# Editing a minibinder against a Lactobacillaceae helix-turn-helix protein

An aspartate sits near the end of one target helix, placing a negative charge directly beside a patch of leucines. It belongs to a helix-turn-helix domain-containing protein from Lactobacillaceae, and the starting design, a 68-residue minibinder with three helices, reaches it with arginines and a phenylalanine. All structures and binding outcomes here come from computation, and none has been measured.

Target sequence: MSSITYSERIKIETFCDLGLTNIQMAERLKRSPSTISYELSRCQPYQAELAQANAEYKRAHCGRKTKLNAKLKQIILNHLRLSWSPEVIAHELKLATKSIYNWLYQGKIEFSLSELPEHGLRQRRNLD

Starting design: QESDEEIQRRALELFEDIFDREGEEFIAKIRREFRKKRPKDKRARAIYLLELLEEEFEIVVEEEEEEQ

Here is the predicted structure of the unmutated complex.
């Protein structure tokens, strides 16, 4: 059984806007209602890009923990202001790339997502 | 007059049809436009989504007629 894909998350966001129940969403996606319920808990209000980032963050940090402290936050901010991508910053700081995106999405780093070079809306990892 | 359920059904059918034809990048564009004016009311959200999708659906329908 595969994880919920980004394509499915776009559908879930739309279903939420239309007012479908969890059972109705489960039927349309051929997933269990429990799978849908867990998915909806990832973020509120539900947005496909944020839910995708949350899922990737939790998967990358299963059994490991990375803390964002004030020193690390400032280092990341400085590199973002120099137009470094989250991918390059993560490589240089030996962090998961997803951690930087998650901290941006959670508002823990005070930098606008719209200011990211070419990655502001690109969180696609599935090719199905 | 169309019920809330009938409008929801039409919006779902069109959304899924266009999604299958055009793919997720095209729909992501529609989602971005939808978020700009996201109505508070469920019925209004369905109507607004229909309006956005029907704008693009007209292009697809015209292509089908030309193939005749």
């Amino acid at each position: 059984m595969s994880s919920i894909t980004y394509s499915e998350r776009i559908k879930i966001e739309t279903f939420c806007d239309l007012g479908l129940t969890n059972i109705q969403m489960a039927e349309r996606l051929k997933r269990s209602p429990s799978t849908i319920s867990y998915e909806l808990s990832r973020c509120q209000p539900y947005q496909a890009e944020l839910a995708q980032a949350n899922a990737e963050y939790k998967r990358a940090h299963c059994g490991r923990k990375t803390k964002l402290n004030a020193k690390l936050k400032q280092i990341i901010l400085n590199h973002l202001r120099l137009s470094w991508s989250p991918e390059v910053i993560a490589h240089e700081l030996k962090l998961a790339t997803k951690s930087i995106y998650n901290w941006l999405y959670q508002g823990k780093i005070e930098f606008s997502l719209s200011e990211l070079p070419e990655h502001g809306l690109r969180q696609r990892r599935n090719l199905d | 007059q169309e019920s809330d359920e009938e409008i929801q059904r039409r919006a779902l059918e069109l959304f899924e049809d266009i999604f299958d034809r055009e793919g997720e990048e095209f729909i992501a564009k529609i989602r971005r436009e939808f978020r700009k004016k996201r109505p508070k009311d469920k019925r209004a959200r369905a109507i607004y989504l229909l309006e956005l999708l029907e704008e693009e659906f007209e292009i697809v329908v015209e292509e089908e007629e030309e193939e005749q």

Each variant is made from, and compared with, the parent sequence, meaning the best design so far. Target residues are always labelled as such; all others belong to the binder.

## p.Glu25Val

Glu25, on helix 2, has no lasting contact with the target. With valine in its place, computed binding is essentially unchanged. Valine finds no partner either, which probably explains the indifference, and the edit is not kept.

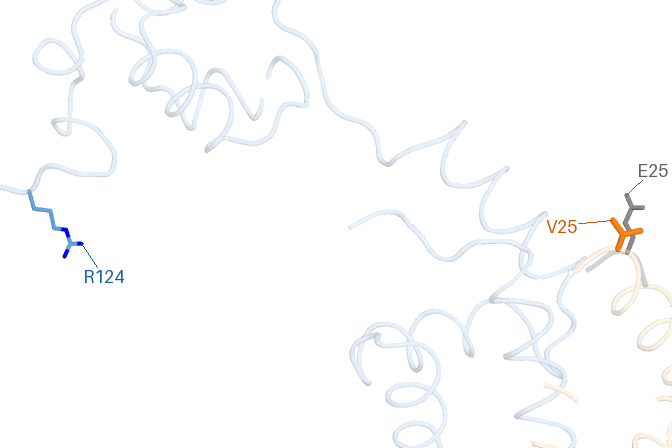
The p.Glu25Val edit with target Arg124, showing the old side chain in gray, the new one in orange and the target in blue. Only one of the repeated predictions is pictured each time, with dashes for its possible hydrogen bonds; the description keeps to bonds found in a majority of the models.

## p.Phe34Ile

Phe34, on helix 2, lies against target Asp17. The edit brings a large predicted loss. Isoleucine only grazes the aspartate, Arg45 loses its hydrogen bond to that residue's backbone, and Lys42 leaves target Leu18. The broad ring may support the surrounding contacts in a way that a shorter, branched side chain cannot.

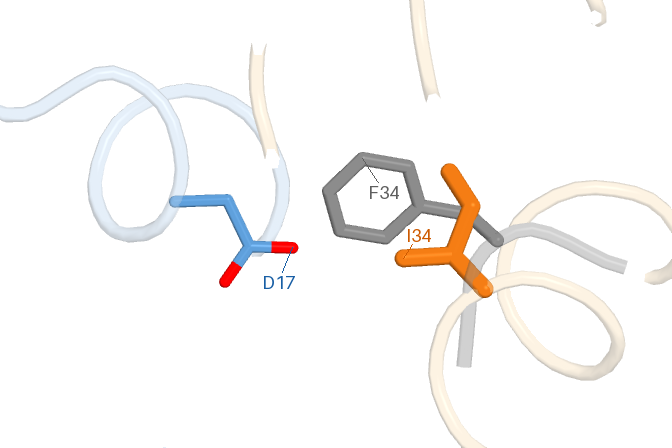
The p.Phe34Ile edit beside target Asp17.

## p.Arg38His

From the loop after helix 2, Arg38 forms a salt bridge with target Asp17. This variant is predicted to bind worse. Histidine hardly reaches the aspartate and, being shorter and mostly uncharged, is likely a poor replacement in that ion pair.

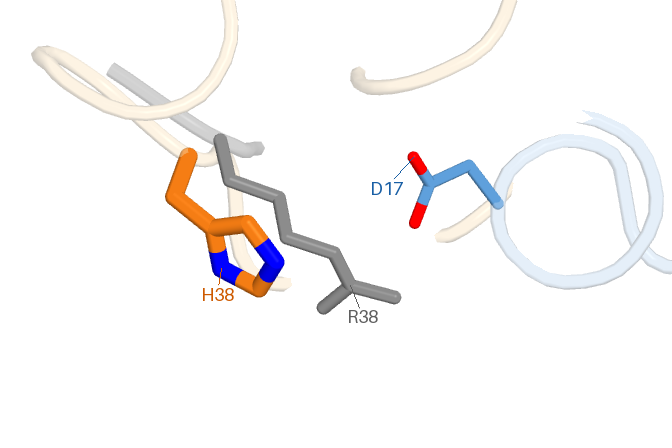
The p.Arg38His edit with target Asp17.

## p.Leu12Ile + p.Glu25Arg + p.Arg35Ser

Leu12, on helix 1, nestles among target Phe15, Leu18 and Leu20. On helix 2, Glu25 has no steady partner, while Arg35 pairs with target Glu13 and Glu49. Computed binding goes down.

Ile12 touches target Leu20 and Arg28 but gives up the rest of the hydrophobic patch, and neither Arg25 nor Ser35 engages the target. Poorer packing and the missing salt bridges could both contribute, despite a new pairing of Asp20 with target Lys11.

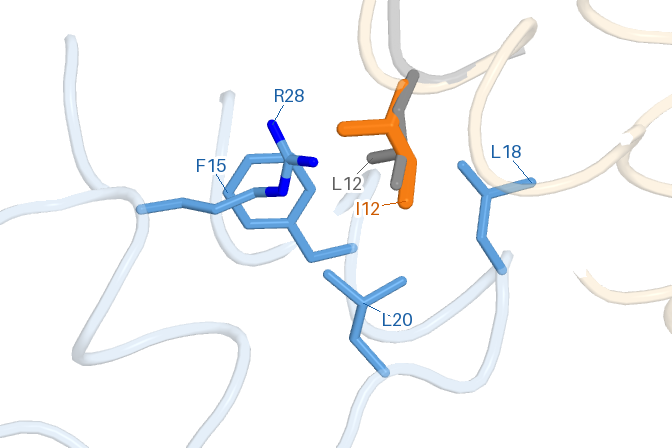
The p.Leu12Ile edit among target Phe15, Leu18, Leu20 and Arg28.

## p.Glu16Asp + p.Lys42Met + p.Arg45Gln

Glu16, on helix 1, pairs with target Arg28. On helix 3, Lys42 rests on target Leu18 and Gly19, and Arg45 hydrogen-bonds to the backbone of target Asp17. The variant is predicted to bind far worse.

Asp16 and Met42 preserve their predecessors' contacts, whereas Gln45 scarcely meets the target aspartate. That makes the lost arginine the leading suspect, though its effect is not isolated.

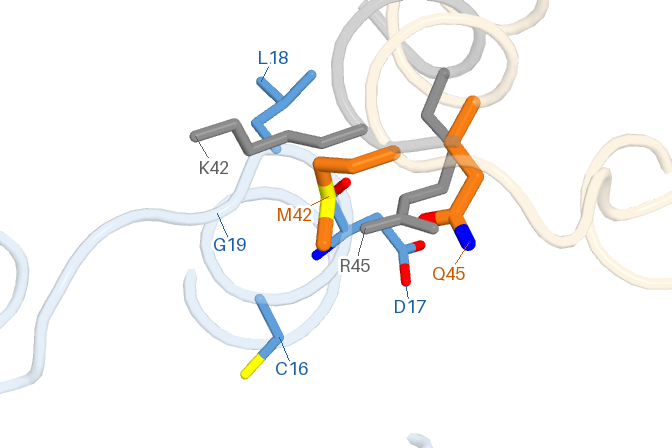
The p.Lys42Met + p.Arg45Gln edits with target Cys16, Asp17, Leu18 and Gly19.

## p.Phe15Ala + p.Lys42Arg + p.Leu49Met

The binder's Phe15, on helix 1, covers target Lys11 and Thr14. Lys42 touches target Leu18 and Gly19, and Leu49, also on helix 3, meets target Leu18. Computed binding falls steeply.

Met49 contacts target Thr14 and Leu18, but Arg42 retains only target Gly19, and Ala15 just brushes target Thr14. Phe19 also slips off target Ser7 and Ile10. Removing the ring at position 15 plausibly leaves a gap that unsettles its neighbours.

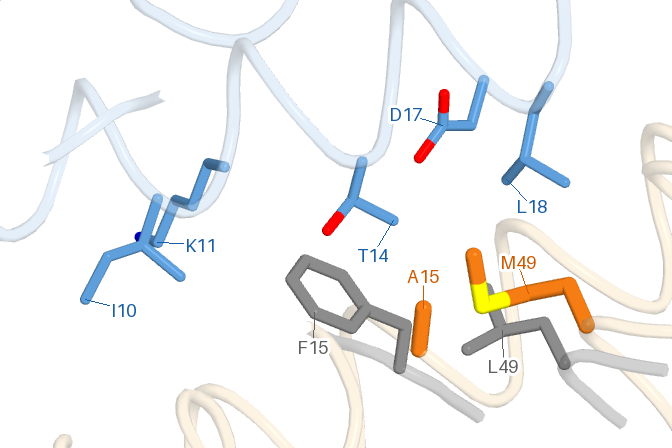
The p.Phe15Ala + p.Leu49Met edits with target Ile10, Lys11, Thr14, Asp17 and Leu18.

## p.Phe19Val + p.Arg31Leu + p.Leu49Gln

Phe19, on helix 1, sits against target Ser7, Ile10 and Lys11. Arg31, on helix 2, forms salt bridges with target Glu13 and Asp17, and Leu49 touches target Leu18. The predicted loss is large, and the binder cannot be placed reliably, so no new contacts can be read. A smaller side chain at 19 and a polar one at 49 may together remove too much hydrophobic surface.

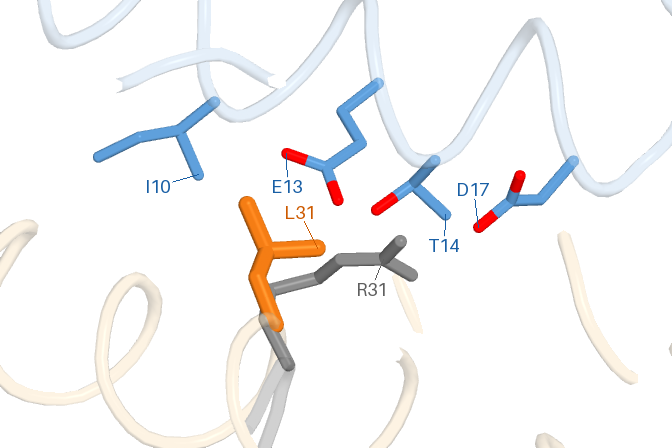
The p.Arg31Leu edit with target Ile10, Glu13, Thr14 and Asp17.

## p.Phe15Gln + p.Glu24Lys + p.Arg31Ile

The binder's Phe15 contacts target Lys11 and Thr14, and Arg31 pairs with target Glu13 and Asp17. Glu24, on helix 2, touches target Tyr6 and hydrogen-bonds to target Ser7. Computed binding goes far down, with no dependable arrangement of the complex. The missing ring at 15 is again a candidate cause, but the other edits cannot be excluded.

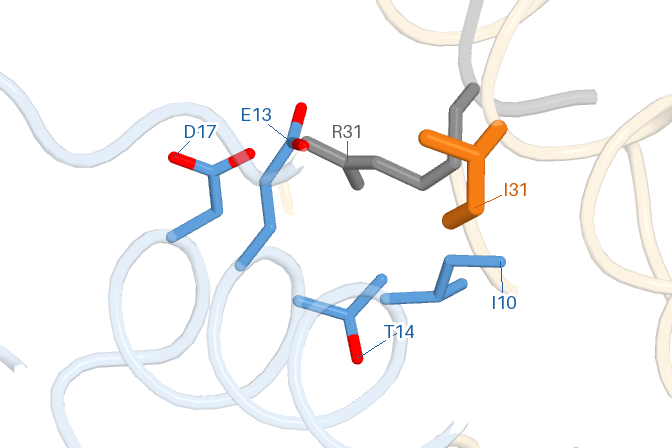
The p.Arg31Ile edit with target Ile10, Glu13, Thr14 and Asp17.

## p.Arg31Leu

Arg31, the partner of target Glu13 and Asp17, now changes alone. The variant is predicted to bind better and becomes the parent sequence.

Leu31 lies against target Ile10 and Glu13. Arg32 gains a salt bridge to target Glu49, and the binder's Phe15 reaches target Phe15, although Glu24 loses its hydrogen bond. Nonpolar packing apparently suits this spot better than charge, perhaps because Arg35 and Arg38 still satisfy the target's acids. The earlier loss involving Leu31 therefore probably arises from its companion edits.

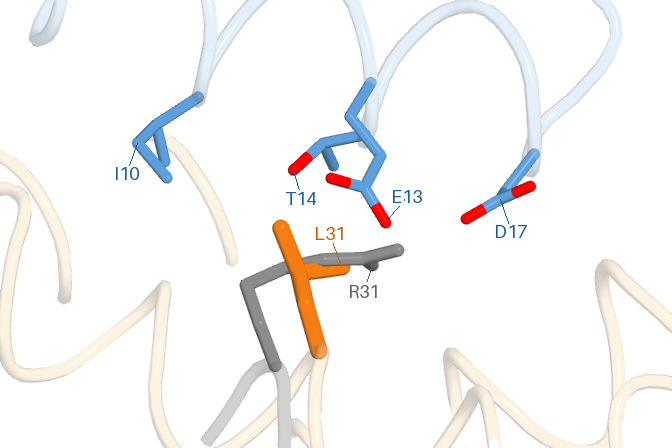
The p.Arg31Leu edit among target Ile10, Glu13, Thr14 and Asp17.

## p.Phe19Trp + p.Ala46Met + p.Leu49Met

Phe19 contacts target Ser7, Ile10 and Lys11. On helix 3, Ala46 skims target Asp17 and Leu18, and Leu49 rests on the latter. Predicted binding holds level, so the parent sequence stays.

Trp19 keeps the same partners, both methionines meet target Leu18, and Met49 also reaches target Asp17. These positions seem to accept other large nonpolar groups, with no net benefit here.

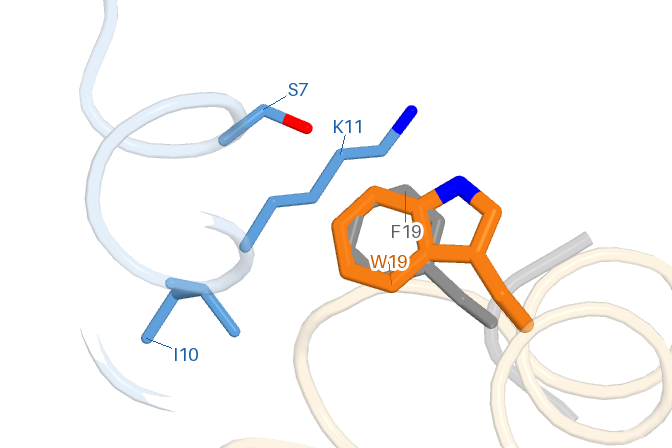
The p.Phe19Trp edit with target Ser7, Ile10 and Lys11.

## p.Glu24Tyr + p.Glu25Val + p.Lys42Gln

In this parent sequence, Glu24 lies along target Tyr6, Ser7 and Ile10. Glu25 only brushes target Tyr6, as Lys42 does target Gly19. A large predicted loss follows, without a trustworthy binding geometry. Since Val25 alone is neutral in the starting design, crowding by Tyr24 or the lost charge at 42 seems the likelier cause.

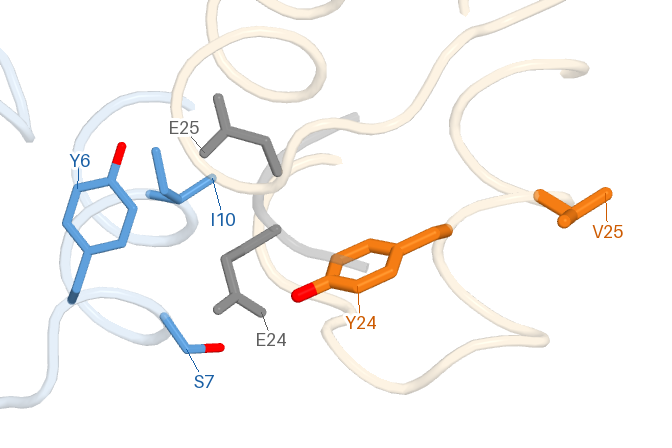
The p.Glu24Tyr + p.Glu25Val edits, overlaid on the parent sequence's pose, with target Tyr6, Ser7 and Ile10.

## p.Phe15Asn + p.Glu16Pro + p.Arg38Pro

The binder's Phe15 touches target Lys11, Thr14 and Phe15. Glu16 pairs with target Arg28, while Arg38 pairs with target Asp17 and leans on target Pro45. This variant is predicted to bind much worse, and its placement is uncertain. The edits remove a ring and charged partners together, and proline may also distort helix 1, so no single cause can be assigned.

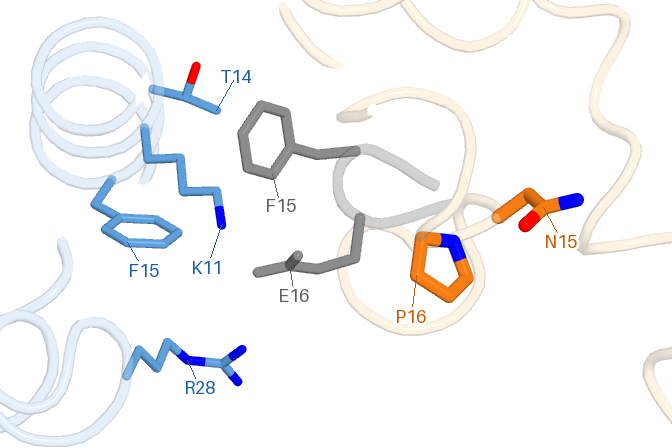
The p.Phe15Asn + p.Glu16Pro edits, overlaid on the parent sequence's pose, with target Lys11, Thr14, Phe15 and Arg28.

## p.Phe19Tyr + p.Ala28Lys + p.Arg35Lys

Phe19 covers target Ser7, Ile10 and Lys11, and Ala28, on helix 2, lightly touches target Tyr6, Ile10 and Glu49. Arg35 bridges target Glu13 and Glu49 while resting on target Gln47. Computed binding declines.

Lys28 adds a hydrogen bond to target Tyr6, but Tyr19 keeps only target Lys11, and Lys35 only target Glu13. Arg32 also releases target Glu49. Leaving that acid unpaired and reducing the aromatic packing may outweigh the new bond.

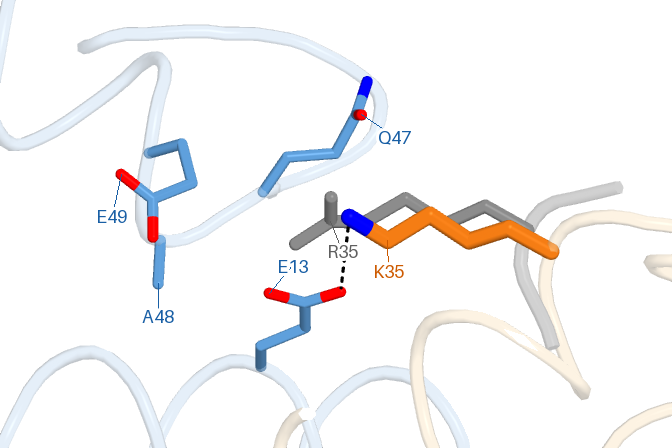
The p.Arg35Lys edit with target Glu13, Gln47, Ala48 and Glu49.

## p.Phe19Trp + p.Asp20Ser + p.Ile30Ala

Phe19 meets target Ser7, Ile10 and Lys11, whereas Asp20 on helix 1 and Ile30 on helix 2 have no stable target partners. There is no clear predicted change, and the edits are not kept. Trp19 preserves the ring's contacts while Ser20 and Ala30 remain unengaged, consistent with a broadly similar interface.

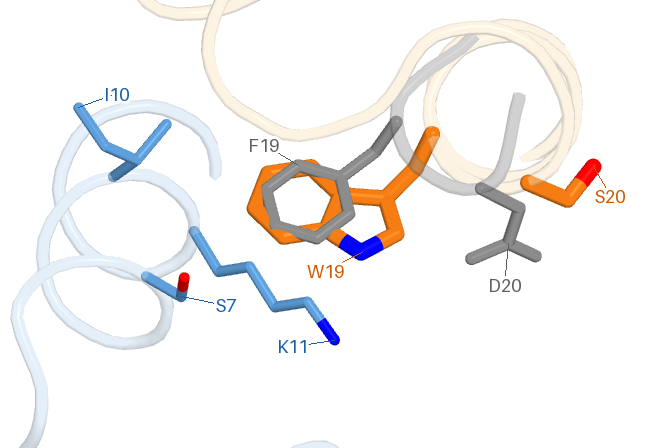
The p.Phe19Trp + p.Asp20Ser edits with target Ser7, Ile10 and Lys11.

## p.Ala11Gly + p.Phe19Trp + p.Glu67Asn

Ala11, on helix 1, touches target Leu18, and Phe19 rests on target Ser7, Ile10 and Lys11. Glu67, at the end of helix 3, makes no steady contact. The result is a predicted gain, and all three edits enter the parent sequence.

Gly11 has little contact with target Leu18, Trp19 keeps the same partners, and Asn67 stays free. Arg45 gains a salt bridge to target Asp17, Glu24 regains its hydrogen bond to target Ser7, and Gln8 shifts its hydrogen bond from the backbone of target Leu18 to that of target Gly19. Glycine may let the binder settle differently, but no edit is isolated, and the other Trp19 variants are neutral.

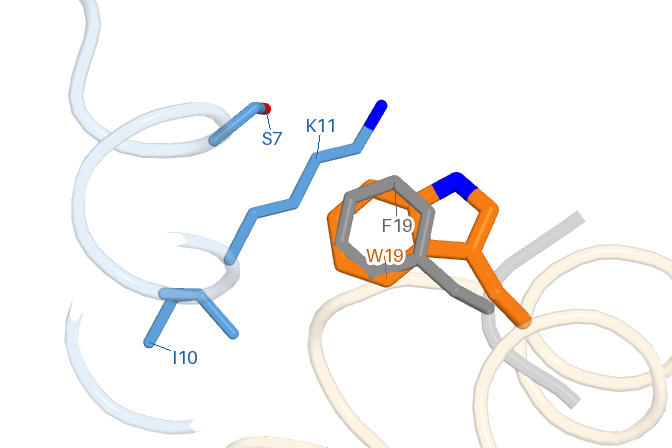
The p.Phe19Trp edit beside target Ser7, Ile10 and Lys11.

## p.Glu24Ala + p.Arg32His + p.Leu50Gly

Glu24 hydrogen-bonds to target Ser7, Arg32 pairs with target Glu49, and Leu50, on helix 3, grazes target Leu18. Computed binding stays about the same, and the parent sequence is retained. Ala24 and Gly50 make only glancing contacts and His32 no steady ones, suggesting that the lost hydrogen bond and salt bridge are dispensable.

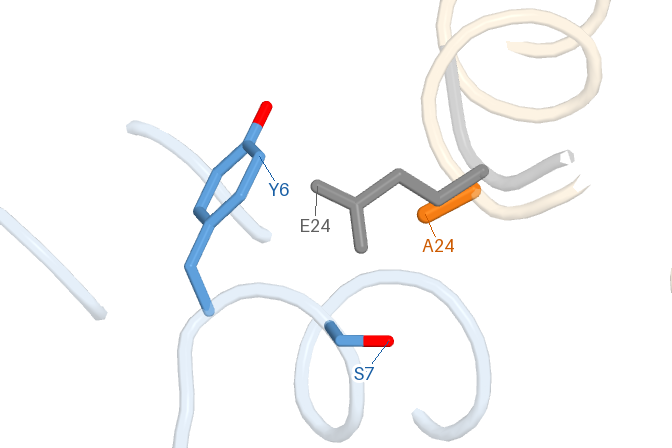
The p.Glu24Ala edit with target Tyr6 and Ser7.

## p.Ala11Gly + p.Phe19Trp + p.Arg31Leu + p.Glu67Asn

The best design overall carries these four edits. It is predicted to bind far better than the starting design, and its interface is modelled with confidence.

Final sequence: QESDEEIQRRGLELFEDIWDREGEEFIAKILREFRKKRPKDKRARAIYLLELLEEEFEIVVEEEEENQ

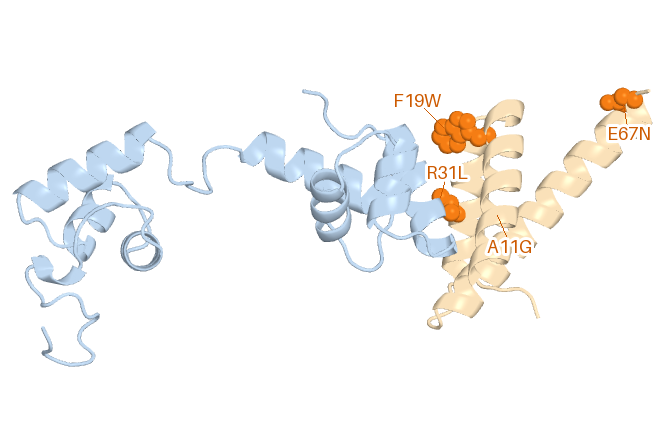
The whole final complex, with the target in pale blue, the binder in pale orange and side chains that differ from the start as orange spheres.

## What this target wants from a binder

The predictions favor nonpolar packing along the target helix: phenylalanine at binder position 15, phenylalanine or tryptophan at 19, and leucine at 31, the only edit to give a predicted gain on its own. Leu12 and Leu49 cover the patch around target Leu18, with methionine apparently tolerated at 49.

Around target Asp17, they favor the ring of Phe34 and the long, charged side chain of Arg38, each supported by a single edit. Combined edits suggest keeping Arg45 there too, along with Arg35 for target Glu13 and Glu49. An acid at 16 maintains the pairing with target Arg28.

Binder positions 20, 25, 30, 32, 50 and 67 appear more permissive, and 24 accepts alanine. The predictions argue against shortening the arginines at 35, 38 and 45 or removing the rings at 15, 19 and 34. With less certainty, they also disfavor tyrosine at 19, lysine or tyrosine at 24, glutamine at 49 and prolines at the interface.